Target, a Sel1 repeat family protein from Cupriavidus sp. USMAA2-4: MAALWCQKGEGTAVDPERCAHWIERLQALADDGNLEAQWELSCMQRWGDIVSLDIRIANHWLERAAKGGYGEAQHLLAWYYQTGQYGYPVDLSKANAWYEKAFALGNPETLYLFALREFQDGKPTEAAIRLLKQAADKGFSQARYVLEDFGY

Starting design, a 70-residue minibinder: DEEREKKRKSLQAIIKLIIRNYARALDEALEDLEDEDPSPEEIRRIRREIPRILDSLQSALQSIYEFFLR

Backbone model:
């Protein structure tokens, strides 16, 4: 894809002009409300992937994507409020609210977390299994591993 | 007493499960490095996936500690 122009060794992109143009187009999509573009920019800025690391910009795009209904962003934002990482205050009320929104959208990582809460005596309940199956069907490998471990 | 011990055993079992399964997720994310000469695309994907898997692990562990220690 266009990201190929940004790949390369030794601190120089394969095609710096096309890479910069692709980044500008991604930015324009995110500005226009494209949730996947907002999520992608959040990830790129948080880890310094293709662009320089900038946590404040990463948080900006994360929050926009979460408010727009991007389940992965809602899950991550909930976790940041839960832990107080990346400049967020600890706020368990906001954390729970964001987890519930991500859960309602069927976000697989959130389904997995809620399934773990349904364990009793170190074993999955029927409710946990139902949630794990939903998460695994959406491609969350950790949920599939749990199902395999308990013979489902 | 008995309820507290039961909760501790359940917490320990769940934490061990999380650690084992996230180790499997990391192993799978790194498999591309073992197949052949990894391409720059594969290396870049792995560099992006590892931090995401680690964040997910921390999220799972923190949530379980807080849920079971209430």
């Amino acid at each position: 894809m266009a990201a190929l122009w940004c790949q390369k060794g030794e601190g120089t992109a394969v095609d710096p002009e096309r890479c910069a143009h692709w980044i500008e187009r991604l930015q324009a999509l995110a500005d226009d409300g494209n949730l996947e573009a907002q999520w992608e920019l959040s990830c790129m800025q948080r880890w310094g992937d293709i662009v320089s690391l900038d946590i404040r910009i990463a948080n900006h795009w994360l929050e926009r994507a979460a408010k727009g209904g991007y389940g992965e962003a809602q899950h991550l934002l909930a976790w940041y409020y839960q832990t107080g990482q990346y400049g967020y205050p600890v706020d368990l009320s906001k954390a729970n609210a964001w987890y519930e929104k991500a859960f309602a959208l069927g976000n697989p990582e959130t389904l997995y977390l809620f399934a773990l809460r349904e364990f009793q005596d170190g074993k999955p309940t029927e409710a946990a299994i139902r949630l794990l199956k939903q998460a695994a069907d959406k491609g969350f490998s950790q949920a599939r591993y749990v199902l395999e471990d308990f013979g489902y | 007493d008995e309820e507290r011990e039961k909760k501790r055993k359940s917490l320990q079992a769940i934490i061990k499960l999380i650690i084992r399964n996230y180790a499997r997720a990391l192993d799978e994310a790194l498999e591309d490095l073992e197949d052949e000469d990894p391409s720059p695309e594969e290396i870049r994907r792995i560099r992006r996936e590892i931090p995401r898997i680690l964040d997910s692990l921390q999220s799972a562990l923190q949530s379980i500690y807080e849920f079971f220690l209430r």

The site was largely helical. The binder's first helix lay along target L116, F119, Q142 and Y145, near acidic D121, E148 and D149. Its second helix ran from target E40 and D49 across W47 and W79 to L113 and R117.

All structures and binding outcomes here were computed, not measured. Each step mutated the incumbent, the best design so far, and only predicted improvements were carried forward.

## Step 1

K6N, S10L and N21I lowered predicted affinity. Binder N6 lost the lysine's salt bridge to target D121, and L10 gave up the serine's hydrogen bond to the target G122 backbone. Binder I21 added target Q142 and V146 to its Y145 contact, apparently too little to offset the polar losses.

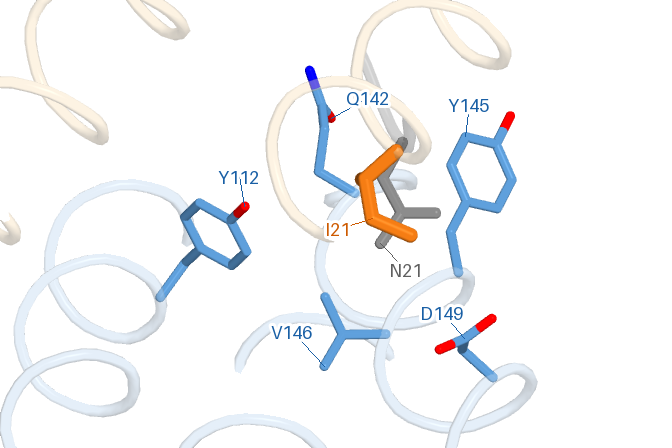
N21I near target Q142, Y145 and V146, with the old side chain gray, the new one orange and target residues blue. Only one of the repeated predictions is pictured each time, with dashes for its possible hydrogen bonds; the text follows the consensus of the predictions, so the two can differ.

## Step 2

For A25G, R48T and E66K, the prediction was reduced binding. Binder G25 only grazed target Q142, which the alanine had rested against, and T48 lost the arginine's salt bridge to target E40. Binder K66 still hydrogen-bonded to target Q82, through that residue's backbone. Glycine may also have destabilized the first helix.

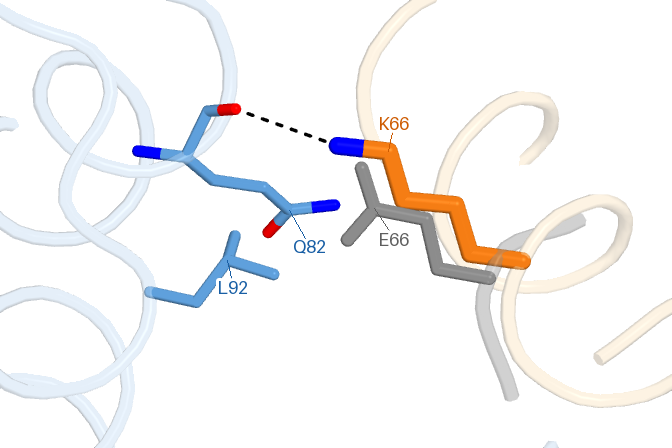
E66K with target Q82 and L92.

## Step 3

R24M with S56Y probably bound far more loosely than the incumbent. Binder R24 had formed salt bridges to target E148 and D149, which methionine cannot make, and S56 had hydrogen-bonded to target E109. The variant could not be placed reliably on the target, so no new contacts were available to explain the result.

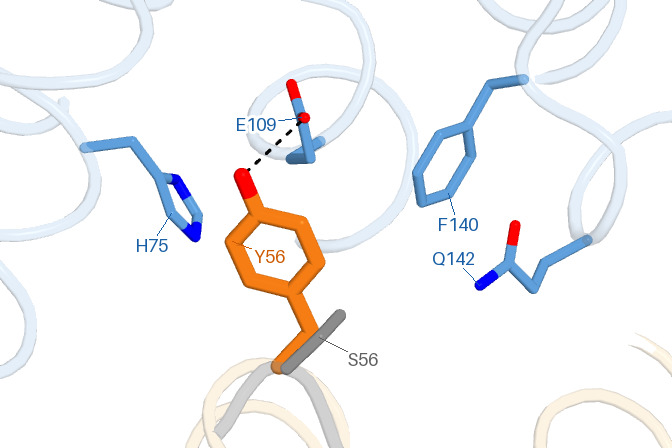
S56Y with target H75, E109, F140 and Q142.

## Step 4

With N21S and E41R in place, the binder was predicted to outperform the incumbent, and replaced it. Binder N21 had leaned on target Y145, whereas the smaller serine hydrogen-bonded to target Y112 and met Q142. At binder position 41, a glancing contact with target L4 became firmer. Either mutation could have contributed.

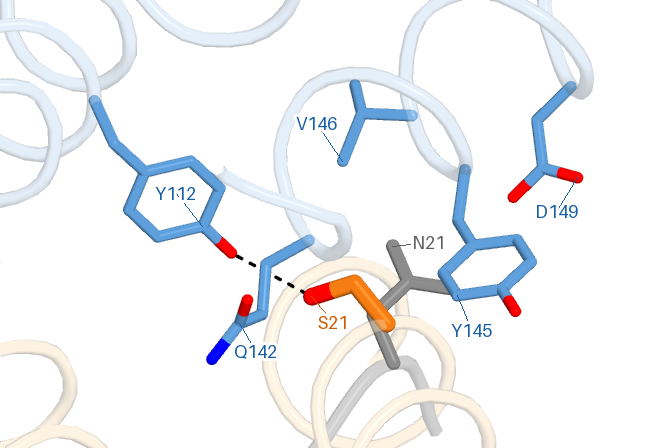
N21S among target Y112, Q142 and Y145.

## Step 5

Y22K, R41E and R48I gave a large loss in predicted affinity. Binder Y22 had lain against target Y112 and Q142, but lysine only brushed target E109 and Q142. Binder E41 released target L4, and I48 traded the salt bridge to target E40 for marginal contacts around W47. All three positions thus lost their hold.

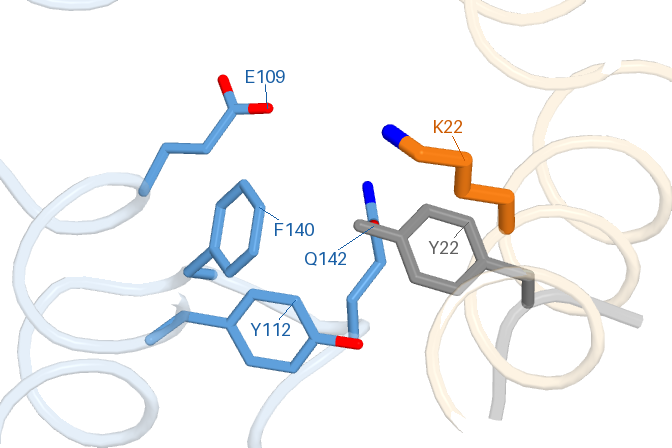
Y22K near target E109, Y112 and Q142.

## Step 6

R20K, R48K and S56H lowered predicted affinity. Binder K20 and K48 preserved the salt bridges to target D149 and E40, respectively, and H56 kept the hydrogen bond to target E109 while pressing against it. These contacts did not explain the decline, although lysine offers fewer hydrogen-bond donors than arginine.

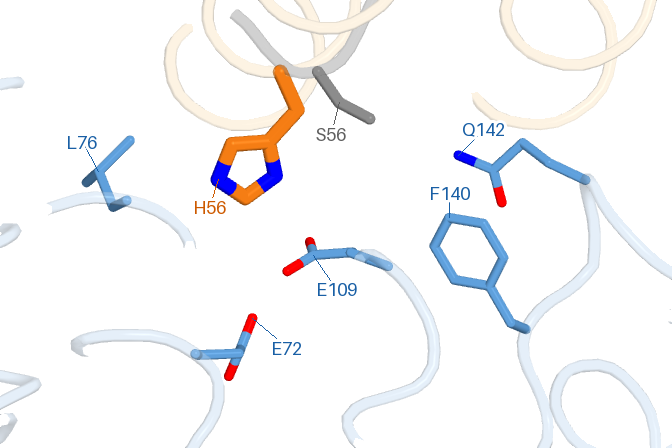
S56H near target E72, L76 and E109.

## Step 7

The prediction for S10K, S56M and F67I was greatly reduced binding. Binder K10 stayed against target D121 but lost the hydrogen bond to the G122 backbone. Binder M56 replaced its hydrogen bond to target E109 with simple contact. Although binder I67 touched target L116 as well as R117, nearby S63 and I64 lost target L113 and L116, suggesting a poorer fit at that end.

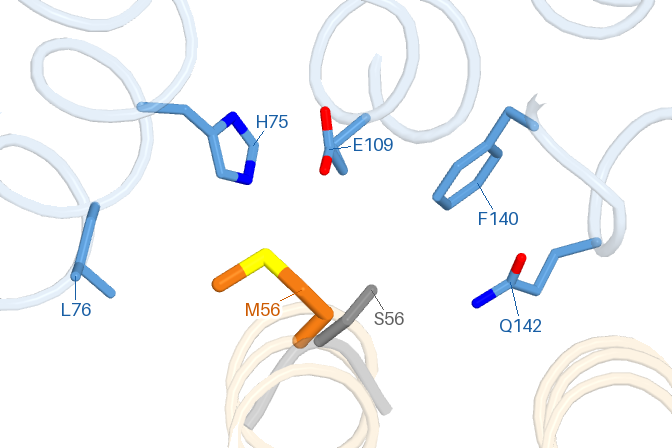
S56M near target H75, L76 and E109.

## Step 8

S21H, Y22S and R44I probably left the binder far looser than the incumbent. Binder H21 abandoned target Y112 for Y145, V146 and a hydrogen bond to D149. Binder S22 lost the tyrosine's contact with target Y112, so neither position now engaged that ring. Binder I44 still touched target Q7 but lacked the charge to pair with target D49.

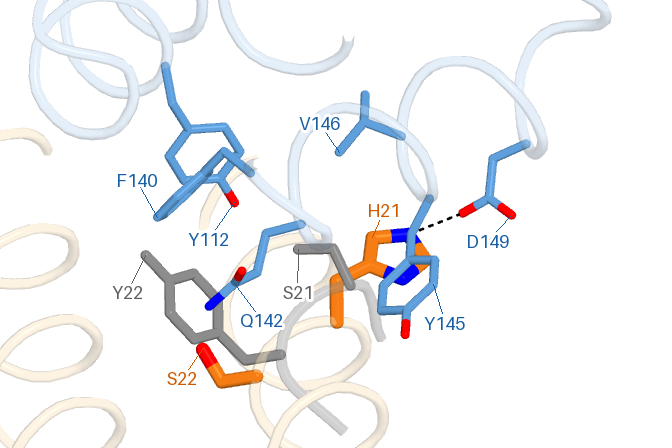
S21H and S22's mutation, Y22S, among target Y112, Q142, Y145 and D149.

## Step 9

With I43R, I53L and S63Y, the binder was predicted to surpass the incumbent, and all three were retained. Binder Y63 kept the serine's hydrogen bond to target R117 and contact with L113, while its ring also lay against target Y99, F114 and R117. Binder R43 stayed off the target and L53 scarcely reached target Q142. The added aromatic packing was the likeliest cause, though it was not isolated.

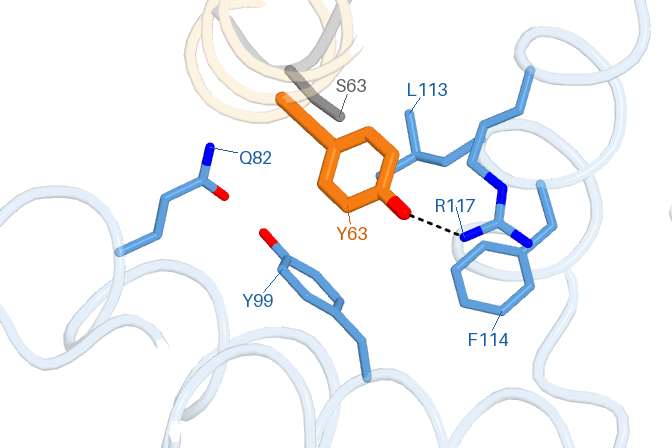
S63Y among target Y99, L113, F114 and R117.

## Step 10

Y22F, Y63E and F67D produced a large loss in predicted affinity. Binder F22 lost target Y112 and only skimmed Q142, hinting that the tyrosine hydroxyl mattered. Binder E63 formed a salt bridge to target R117 but relinquished Y99 and F114, and D67 lost the phenylalanine's contact with target R117. Charge seemed a poor substitute for rings here.

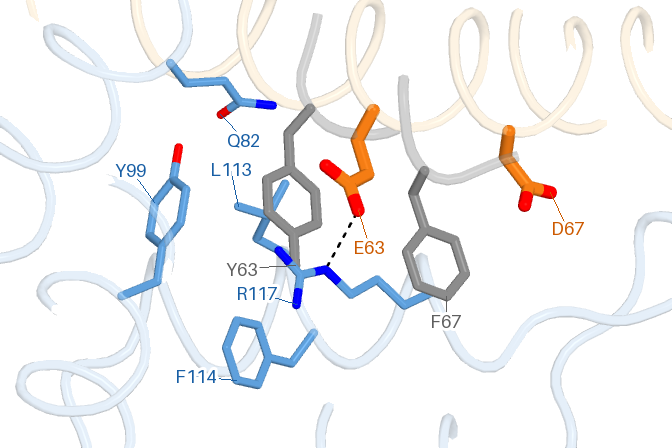
Y63E and F67D near target Y99, F114 and R117.

## Step 11

S21F and E66L lowered predicted affinity. Binder F21 lost the hydrogen bond to target Y112 and lay against Y145, V146 and D149, while binder A25 lost target Q142. Binder L66 could not maintain the glutamate's hydrogen bond to target Q82. Like isoleucine and histidine at position 21, phenylalanine reached target V146 without an overall benefit.

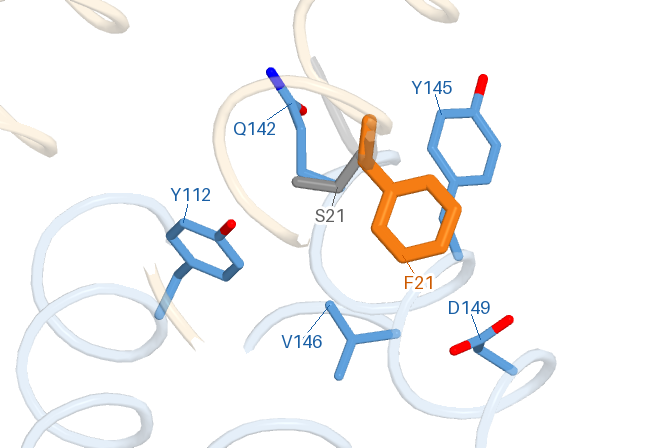
S21F among target Y112, Y145, V146 and D149.

## Step 12

For E28D, P51K and S56M, the prediction was enhanced binding, and this variant became the incumbent. Binder D28 kept the hydrogen bond to target Y145. Binder K51 retained target W47 and added a salt bridge to D49, and removing proline may have steadied the helix. Binder M56 exchanged the hydrogen bond to target E109 for packing against E109 and W79, while binder R52 and R24 gained salt bridges to target E109 and E148. S56M had also appeared in step 7, without reaching target W79, so its value was uncertain and may have depended on context.

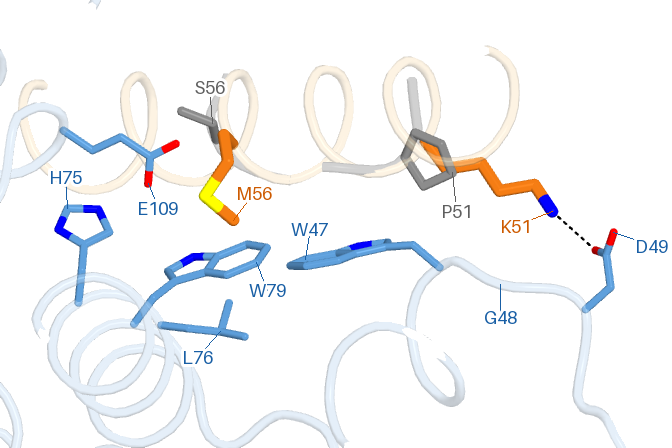
S56M and P51K near target W47, D49, W79 and E109.

## Step 13

Y22K, P40D and R48I probably made binding far looser than the incumbent's. Binder K22 formed a salt bridge to target E109 and a hydrogen bond to Q142 but lost Y112, and binder D40 newly touched target L4. Binder I48 lost the salt bridge to target E40 and most of its hold on W47. The binder also shifted, separating its I14 from target F119 and its Q58 from target W79.

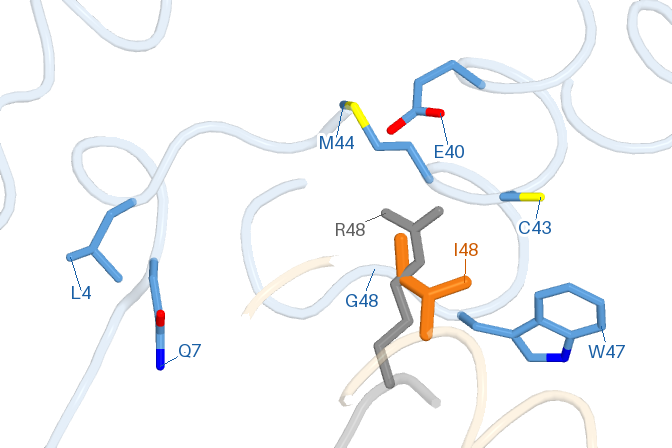
R48I near target E40, C43 and W47.

## Step 14

With I14Y and Q58H in place, the binder was predicted to fall far short of the incumbent. Binder Y14 kept target F119 but lost L116, while H58 remained against target W79. Binder S10 lost its hydrogen bond to the target G122 backbone, and M56 lost target W79. The bulkier tyrosine may have fitted the hydrophobic patch poorly.

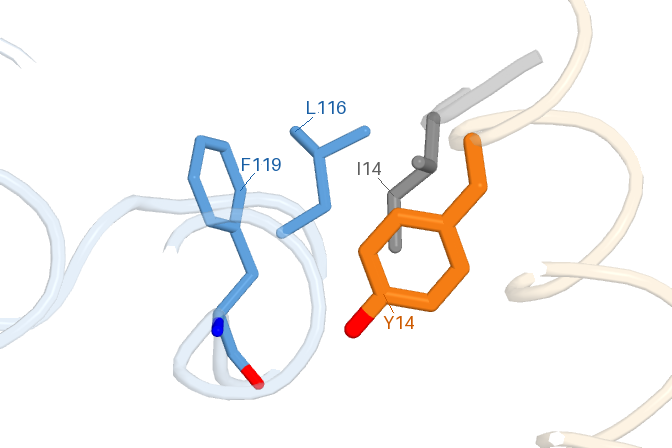
I14Y with target L116 and F119.

## Step 15

L17H and A60Q gave a large loss in predicted affinity. Binder H17 kept target F150 but exchanged F119 for a hydrogen bond to D149. Binder Q60 pressed against target Y112 and L113, where alanine had only grazed L113. Binder D55 and Q62 lost hydrogen bonds to target W47 and W79, consistent with the larger residue crowding the second helix.

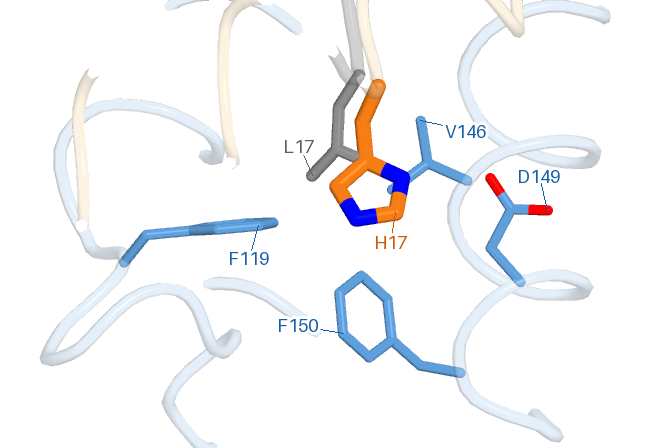
L17H among target F119, D149 and F150.

## Step 16

K51E, D55N and F68M lowered predicted affinity. Binder E51 lost the salt bridge to target D49, which would be expected to repel it, and largely left W47. Binder N55 stayed against target W79 but lost the hydrogen bond to W47. Binder M68 did not sustain the phenylalanine's contact with target R117.

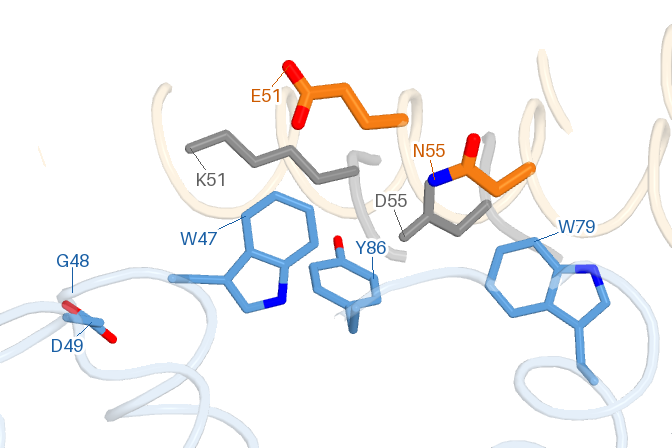
D55N and K51E near target W47, D49 and W79.

## Final design and target preferences

The best design came from step 12: DEEREKKRKSLQAIIKLIIRSYARALDDALEDLEDEDPSPRERRRIRREIKRLLDMLQSALQYIYEFFLR

It carried N21S, E28D, E41R, I43R, P51K, I53L, S56M and S63Y. Its interface was modelled with confidence, and its predicted binding was far better than the starting design's.

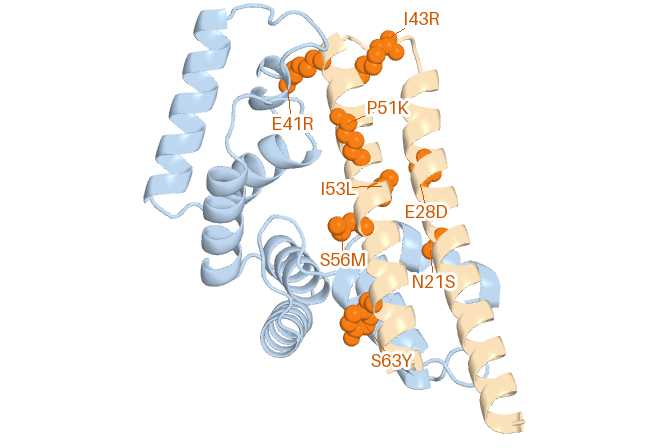
The final complex, with the target pale blue, the binder pale orange and side chains that differ from the start as orange spheres.

Because mutations came in groups, the preferences at single positions remained inferences. On the binder's first helix, the predictions favored S10 for the target G122 backbone, aliphatic I14 and L17 for target L116, F119 and F150, and a small, polar S21 beside Y22 for target Y112 and Q142. Binder R20 and R24 complemented target D149 and E148.

On the binder's second helix, they favored positive R44, R48, K51 and R52 along the region of target E40, W47, D49 and E109, with D55 hydrogen-bonding to target W47. Binder M56 was compatible with target W79, and E66 suited target Q82. Aromatic Y63, F67 and F68 covered the surface around target R117.

The predictions argued against replacing binder S10, Y22 or R48, enlarging positions 14, 21 or 60, and placing acids at 51, 63 or 67. New contacts generally did not compensate when these existing ones were lost.